# Reading a minibinder interface on a Photobacterium EAL protein

The target was an EAL domain-containing protein from Photobacterium.

Target sequence: MHLKGIFLMYIDKELLLSAITGGKIKPYLQPIVNHDIEIKGFEVLSRWERHNSIILPYDFICLLKENNALLERWTLSIIEQLIMFFISNGKCNIDLHINIYSKSFSENIIERILFLNEYVNVVVEILEDDFIEDEEDFKYKLMNMRSYGIQFAIDDFGCGFNNTDRLSKYKFDILKIDRKFILSIENNLFKYNLIKNIISLSDDVDLKIIAEGVESVEQFKILNILGVKCFQGFLFYKAMPLNETKELIW

Starting minibinder: SQAEFDRLNNEVLAALNAYRRAGRLLAAGATGPNSFTEGEVADLQRDAEGALQRLMDWSVEQGSELLEEFAQVLLDRHQKFVRERAQ

Here is the predicted structure of the unmutated complex.
């Protein structure tokens, strides 16, 4: 007899590796819309399909981050599934946002990202709190991929511009405003003014802004008035299995 | 409620996407399973306009200017695409 919570929390490296190699951890896509509510891109989100349930990255990401080889295998598995999907369906002119940890920027991962970029406009998302061990090596890798047209987004952008150092060190094309700054924006003058200031900054430095976690019409209205032009969240679309996105893309 | 808004909103988004896709594929001269006739695109346009009308009517019945304004954004998006196809 197993308690549901206890069973789901007991994931080890062997089970995770087996799921990765068996193709059980799959890419889902969440649409990103512009101000006219037209789909212009997707964010890739991992989902572990296990029996009749979906295991989210929150439940296994710590094991991946503790093992560089496993993290790379997971990343390659997701990218290869995306490559197969886009090869089978053809080139398209939409942005595809893929979350990549800095320690997974191996030559192999970069080569597969560049190949995928021949079919779809790849945007590499870097988490705000991702630790970068070798900043000069990371900078060179970004410059190299950018020379092939790869765009870069900084994800989970925090309050008070605590990422200004990264924005000045590495050229980003996109800043994603985390859902925690969107939640209750209708009743929070600080969040309202923060986003207003971020929009003002973005105009000065050619930085595209995407608001995450937009769940209500009121949030959308406020963000639209402030000048946010790209959105994702349950007001528009939830993440969906890869096979369900074909008619949204092509 | 929220559940009814979600249902109506999802119907509009699906209908708008279906109409836009069919119109784009017709304009590109697509063949086979991706081919559409002018009549089929017109049918999808009517479906999208019906879904928009149902959302707008429901929004008015709720007495919510906020919901009415959102329905108007979706209608404006549709009308923009209709005009672009006419060019």
């Amino acid at each position: 007899m197993h308690l549901k919570g206890i069973f789901l929390m007991y994931i080890d490296k062997e089970l995770l590796l087996s799921a990765i190699t068996g193709g059980k951890i799959k890419p889902y896509l969440q649409p990103i819309v512009n101000h006219d509510i037209e789909i212009k891109g997707f964010e890739v989100l991992s989902r572990w399909e296990r029996h009749n349930s979906i295991i989210l990255p929150y439940d296994f990401i710590c094991l991946l981050k503790e093992n560089n080889a496993l993290l790379e295998r997971w990343t390659l598995s997701i990218i290869e599934q995306l490559i197969m999907f886009f090869i089978s369906n053809g080139k398209c002119n939409i942005d595809l946002h893929i979350n990549i940890y800095s320690k997974s920027f191996s030559e192999n991962i970069i080569e597969r990202i560049l190949f995928l970029n021949e079919y779809v406009n790849v945007v590499v998302e870097i988490l705000e709190d991702d630790f970068i061990e070798d900043e000069e090596d990371f900078k060179y890798k970004l410059m190299n991929m950018r020379s092939y047209g790869i765009q870069f987004a900084i994800d989970d952008f925090g309050c008070g511009f605590n990422n200004t150092d990264r924005l000045s060190k590495y050229k980003f094309d996109i800043l994603k405003i985390d859902r925690k700054f969107i939640l209750s924006i209708e009743n929070n003058l600080f969040k309202y003014n923060l986003i207003k200031n971020i929009i003002s900054l973005s105009d000065d430095v050619d930085l595209k802004i995407i608001a995450e976690g937009v769940e209500s019409v009121e949030q959308f209205k406020i963000l639209n008035i402030l000048g946010v032009k790209c959105f994702q969240g349950f007001l528009f679309y939830k993440a969906m299995p890869l096979n369900e996105t074909k008619e949204l893309i092509w | 409620s929220q559940a009814e808004f979600d249902r109506l909103n999802n119907e509009v988004l699906a209908a708008l996407n279906a109409y836009r896709r069919a119109g784009r594929l017709l304009a590109a001269g697509a063949t086979g399973p991706n081919s559409f006739t002018e009549g089929e695109v017109a049918d999808l346009q009517r479906d999208a306009e019906g879904a928009l009308q149902r959302l707008m009517d429901w929004s008015v019945e709720q007495g919510s200017e906020l919901l009415e304004e959102f329905a108007q954004v979706l209608l404006d998006r549709h009308q923009k695409f209709v005009r672009e196809r006419a060019q």

Every verdict on binding here came from scoring a predicted interface, so structures and outcomes alike were computed rather than measured.

## Along the binder's helices 1 and 3

The first mutant changed Asn17 to Asp in the binder's helix 1, and was predicted to be tolerated, scoring about level with the start. Asn17 had hydrogen-bonded to the target's Tyr237 and rested against its Leu248, and the similarly shaped aspartate did both despite its negative charge. Elsewhere, binder Arg21 lost its hold on target Trp250, while binder Val73 reached target Asp36 and binder Lys80 formed a salt bridge with target Glu38. Those shifts may have offset one another. The starting design remained the incumbent, the best design so far and the one on which the next mutant was built.

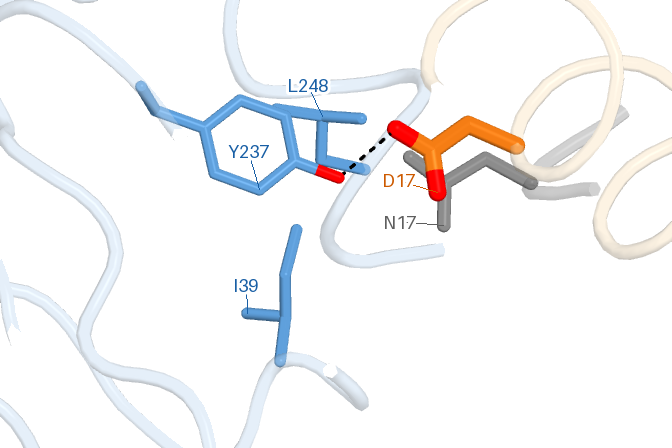
Binder Asn17 to Asp, with the old side chain in gray, the new one in orange and the target's Ile39, Tyr237 and Leu248 in blue. In every panel, a dashed line is a polar contact in that particular model; the description keeps to bonds found in a majority of the models.

Asn9 to Val, Arg21 to His and Phe70 to Glu came together in the next mutant, and computed binding went down steeply. In the incumbent, Asn9 had hydrogen-bonded to the backbone of target Leu235, and Arg21 had lain against target Glu247 and Trp250. Phe70, in helix 3, had nestled among the target's Ile37, Val217, Phe220, Leu235 and Phe236. The mutant could not be placed reliably on the target, so its contacts were unknown. Burying a carboxylate in such an oily patch was a plausible cause, but the blame could not be assigned to any one mutation.

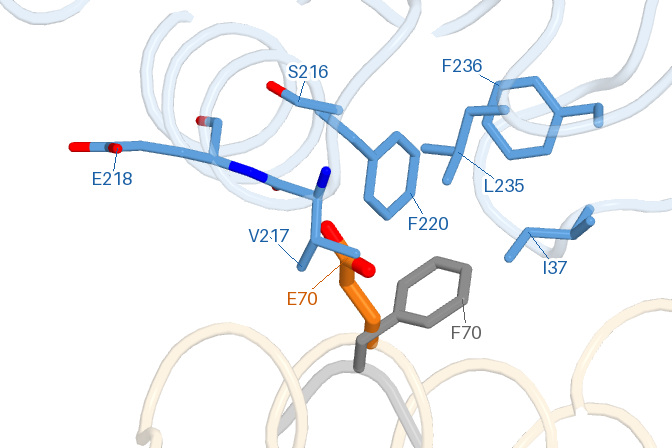
Binder Phe70 to Glu, with the mutant laid onto the earlier design's pose, among target residues including Ile37, Val217, Phe220, Leu235 and Phe236.

Changing Leu66 to Trp in the binder's helix 3 was predicted to diminish binding. The leucine had fitted against Val217, Glu218 and Lys221 on a target helix. Tryptophan kept Glu218 and Lys221 and reached the target's Ile222, but gave up Val217, which binder Leu67 now touched. The broad ring apparently suited this spot less well than a compact, branched side chain, and the leucine stayed.

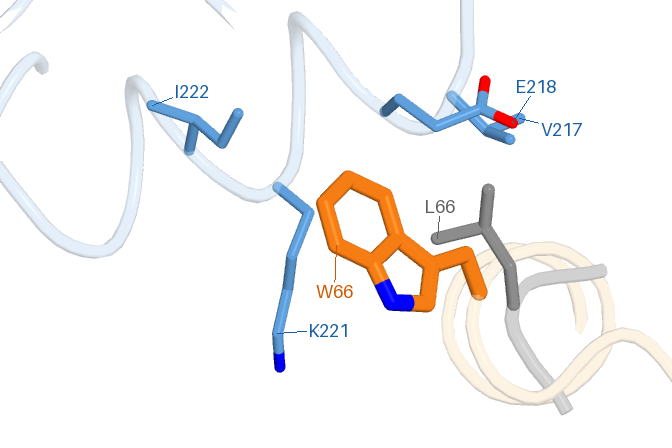
Binder Leu66 to Trp beside the target's Val217, Glu218, Lys221 and Ile222.

A mutant combining Leu13 to Ile, Arg20 to Tyr and Arg77 to Tyr scored far below the incumbent. Binder Leu13 had leaned on the target's aromatic Phe236 and Tyr237, and binder Arg77 had lain along its acidic Asp36 and Glu38. Arg20 had only grazed the target's Glu38 and Leu248. No dependable arrangement of the complex emerged for the mutant. Isoleucine branches closer to the backbone than leucine, and tyrosine lacks the positive charge that suits an acidic loop. Either difference could have mattered, but the mutations were not tested separately.

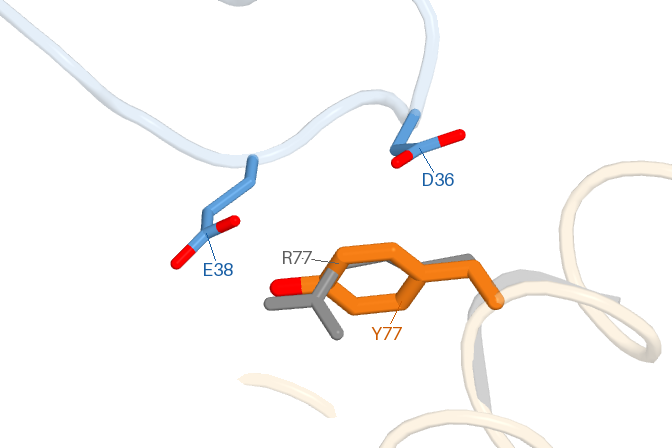
Binder Arg77 to Tyr near the target's Asp36 and Glu38, with the mutant superimposed on the earlier design's pose.

## The surface around the target's Val217

Phe70 to His, made alone in the binder, was predicted to be severely damaging. Of the hydrophobic cluster that had surrounded the phenylalanine, histidine touched only the target's Val217. Histidine is also a flat aromatic ring, but it is smaller and its nitrogens favor water or hydrogen-bond partners. The result suggested that this site needed a nonpolar surface, and that ring shape alone was not enough.

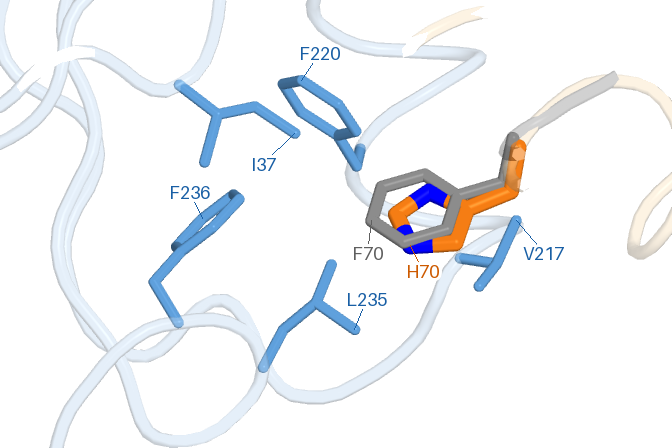
Binder Phe70 to His with the target's Ile37, Val217, Phe220, Leu235 and Phe236.

With Phe70 to Met, the binder was inferior to the incumbent by the score, though the drop was less severe. Methionine held on to the target's Ile37, Val217, Phe220 and Leu235 but missed Phe236. Binder Leu66 also slipped off target Val217, and binder Lys80 lost its salt bridge to target Asp36. A flexible, greasy chain seemed to replace much of the phenyl ring without filling the space as well. Phe70 was retained.

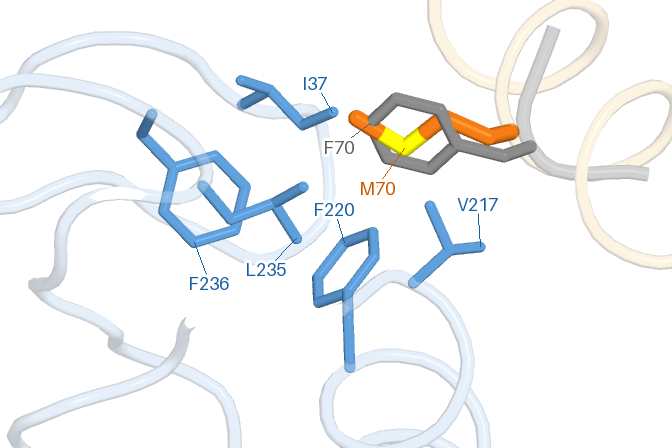
Binder Phe70 to Met amid the target's Ile37, Val217, Phe220, Leu235 and Phe236.

One position earlier in helix 3, Glu69 to Arg sent computed binding sharply down. The glutamate had formed a salt bridge with the target's Lys221, whereas the mutant had no trustworthy placement to inspect. Reversing the charge probably turned an attraction into a repulsion.

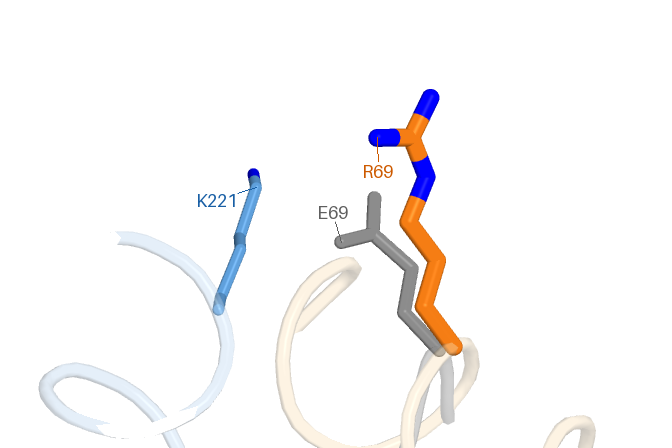
Binder Glu69 to Arg next to the target's Lys221.

Phe5 to Tyr, near the start of the binder's helix 1, was predicted to diminish binding greatly. Phe5 had covered the target's Val217 and Leu235, part of the same nonpolar patch that Phe70 used. With tyrosine, the prediction no longer settled on a convincing complex. The only addition was a hydroxyl group, which may have been too crowded there or lacked a hydrogen-bond partner.

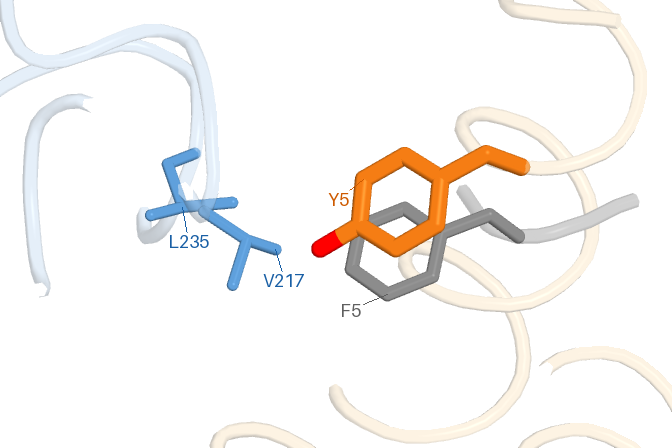
Binder Phe5 to Tyr alongside the target's Val217 and Leu235.

## Helix 2, the target's Leu235 loop and the interface margins

Met56 to Gln, in the binder's helix 2, was predicted to be advantageous. Neither side chain made lasting contact with the target, so the contacts did not explain the gain. An indirect effect on the binder's own helices was possible. This mutant became the incumbent, and Gln56 was carried forward.

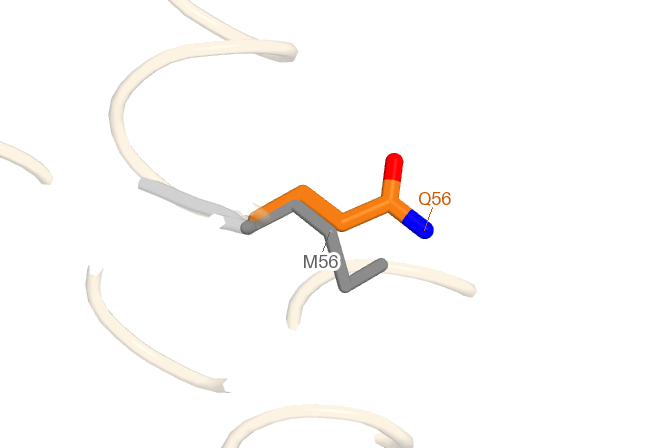
Binder Met56 to Gln, with no target residue close enough to be drawn.

On that background came Asn9 to Lys in helix 1, and computed binding went up. Lysine made a hydrogen bond to the backbone of target Leu235, as asparagine had, and binder Val73 gained a contact with target Asp36. A longer, flexible donor may have reached that backbone while letting the helices settle more comfortably, although the contacts changed too little to be sure. Lys9 joined Gln56 in the incumbent.

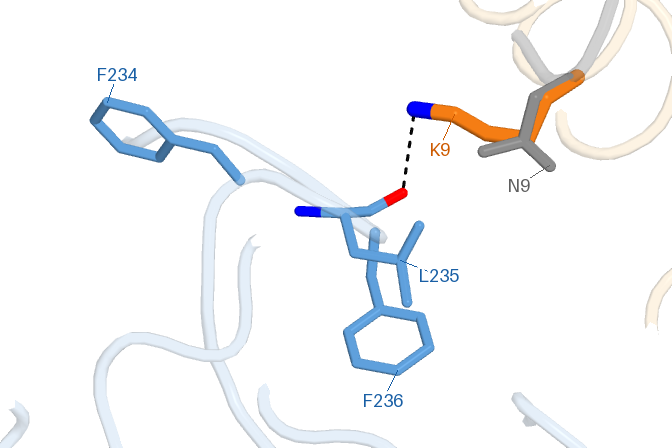
Binder Asn9 to Lys by the target's Phe234, Leu235 and Phe236.

The next mutant carried Asn10 to Asp, Arg20 to Glu and Glu68 to Gln, and it scored above the incumbent. Binder position 10 merely brushed target Phe236 before and after, and position 68 had no persistent partner on the target in either form. Arg20 had by then formed a salt bridge with target Glu38, which disappeared when glutamate took its place. Evidently that bridge was dispensable in this combination, but the contacts gave no reason for the improvement, and no single mutation could claim it. All three were carried forward.

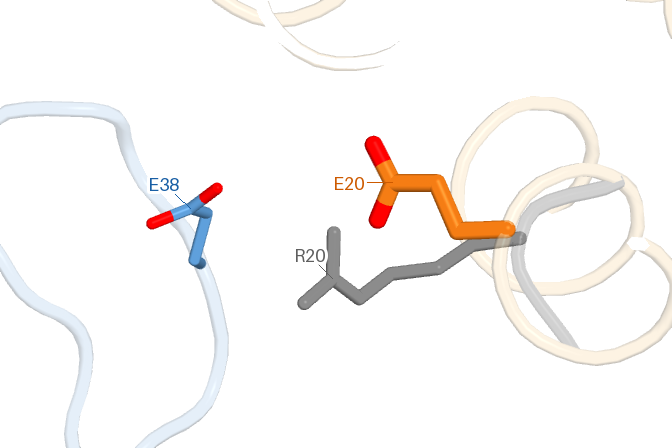
Binder Arg20 to Glu, shown with the target's Glu38.

## Helix 3 opposite the target's Lys221 and Ile37

Glu69 to Arg was then made on the updated incumbent, where it was predicted to be highly damaging. This time the modelled complex could be read: the salt bridge to target Lys221 was gone, and the binder's arginine sat close to that lysine, positive beside positive. This supported charge repulsion as the explanation on both backgrounds. It also showed that salt bridges were not interchangeable, since the charge reversal at binder position 20 had been part of an improved mutant.

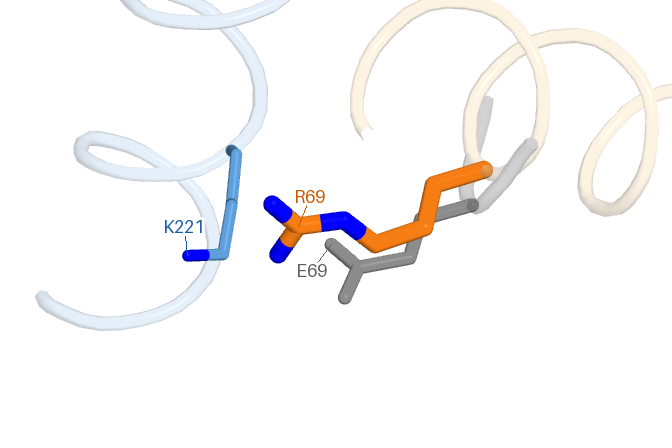
Binder Glu69 to Arg and the target's Lys221.

Together, Lys9 to Asn, Val73 to Arg and Leu74 to Asp left the binder far inferior by the score. In the incumbent, Val73 and Leu74 had both pressed against target Ile37, with Val73 also touching target Asp36, while Lys9 had bonded to the backbone of target Leu235. The mutant's position on the target was too uncertain to interpret. Asparagine at position 9 had made that same bond in earlier designs, so suspicion fell mainly on the new charges around the nonpolar Ile37, though neither was tested alone.

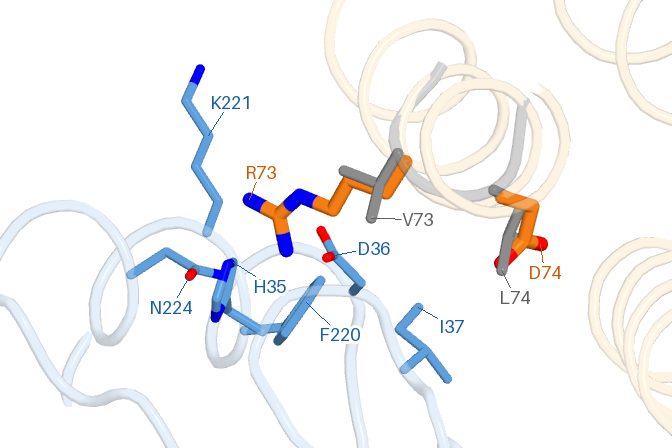
Binder Val73 to Arg and Leu74 to Asp, overlaid on the earlier design's pose, with target residues including Asp36, Ile37, Phe220 and Lys221.

## The target's C-terminal end and the binder's helix 2

Arg21 to Met, in the binder's helix 1, brought computed binding down. Arginine had stretched along the target's Glu247 and Trp250 and donated a hydrogen bond to the Trp250 backbone. Methionine kept only the contact with Glu247. It offered a long side chain without a charged, hydrogen-bonding tip, which suggested that the tip mattered.

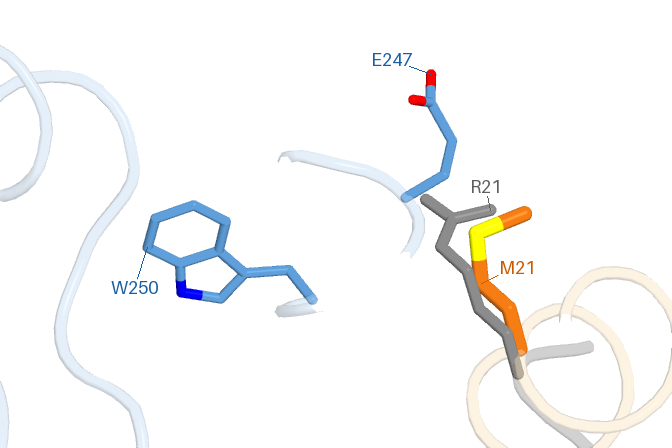
Binder Arg21 to Met near the target's Glu247 and Trp250.

Trimming the same residue, Arg21 to Ala, was predicted to be damaging as well. Alanine likewise touched target Glu247 and lost Trp250. Binder Arg24 gained a hydrogen bond to the backbone of target Glu247, and binder Lys80 paired with target Glu38, without making up the difference. Both replacements pointed to arginine's reach and charge as useful. The Trp250 contacts were perhaps not the whole story, because the Asn17 to Asp mutant had lost them with little change in score.

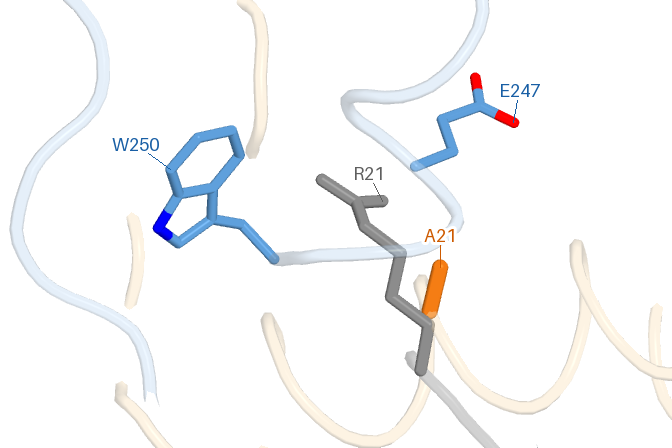
Binder Arg21 to Ala with the target's Glu247 and Trp250.

Asp43 to Gly, in the binder's helix 2, left computed binding essentially unchanged. Neither residue engaged the target consistently. Glycine tends to loosen helices, but no such cost was apparent in the interface score, and the incumbent kept its aspartate.

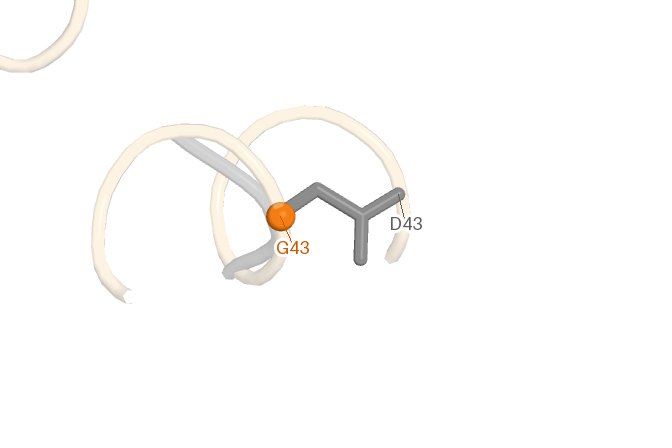
Binder Asp43 to Gly, with no target residue near enough to appear.

## The interface as a whole

The best design overall carried Asn9 to Lys, Asn10 to Asp, Arg20 to Glu, Met56 to Gln and Glu68 to Gln. It scored far above the start, and its interface was predicted with confidence.

Final sequence: SQAEFDRLKDEVLAALNAYERAGRLLAAGATGPNSFTEGEVADLQRDAEGALQRLQDWSVEQGSELLQEFAQVLLDRHQKFVRERAQ

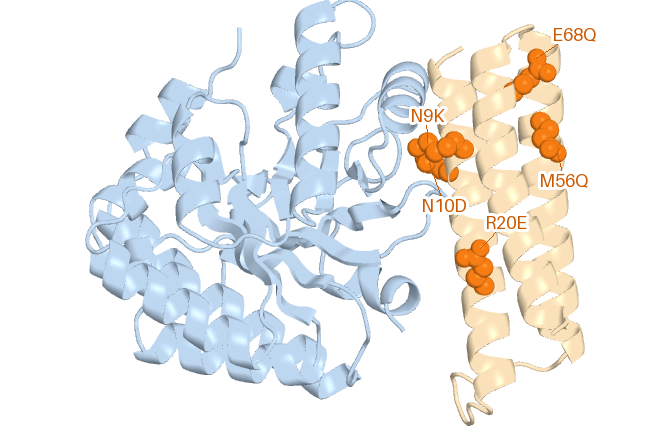
The whole final complex, with the target in pale blue, the binder in pale orange and the side chains that differ from the start as orange spheres.

The predictions favored a binder that kept its hydrophobic center intact. Phenylalanines at binder positions 5 and 70 covered the target's Val217 and Leu235, with Phe70 extending to its Ile37 and Phe220, and leucine suited position 66 better than tryptophan. Binder Leu13 met the target's Phe236 and Tyr237, while binder Val73 and Leu74 met its Ile37. Nonpolar side chains looked appropriate at those last three positions, although they were only varied in combinations.

Around that center, the predictions favored an acid at binder position 69 facing target Lys221, lysine at position 9 reaching the target's Leu235 backbone, and arginine at position 21 beside its Glu247 and Trp250. Either asparagine or aspartate served at position 17 as a hydrogen-bond partner for target Tyr237. Binder Arg77, never varied alone, ended up bonded to the backbone of target Ile37 and lying against Glu38.

The changes to avoid, by these predictions, were polar or charged groups in the hydrophobic center, a bulky ring at binder position 66, a positive charge opposite target Lys221, and a nonpolar replacement for binder Arg21. The room for improvement in computed binding lay at the polar rim and at positions with little or no contact with the target.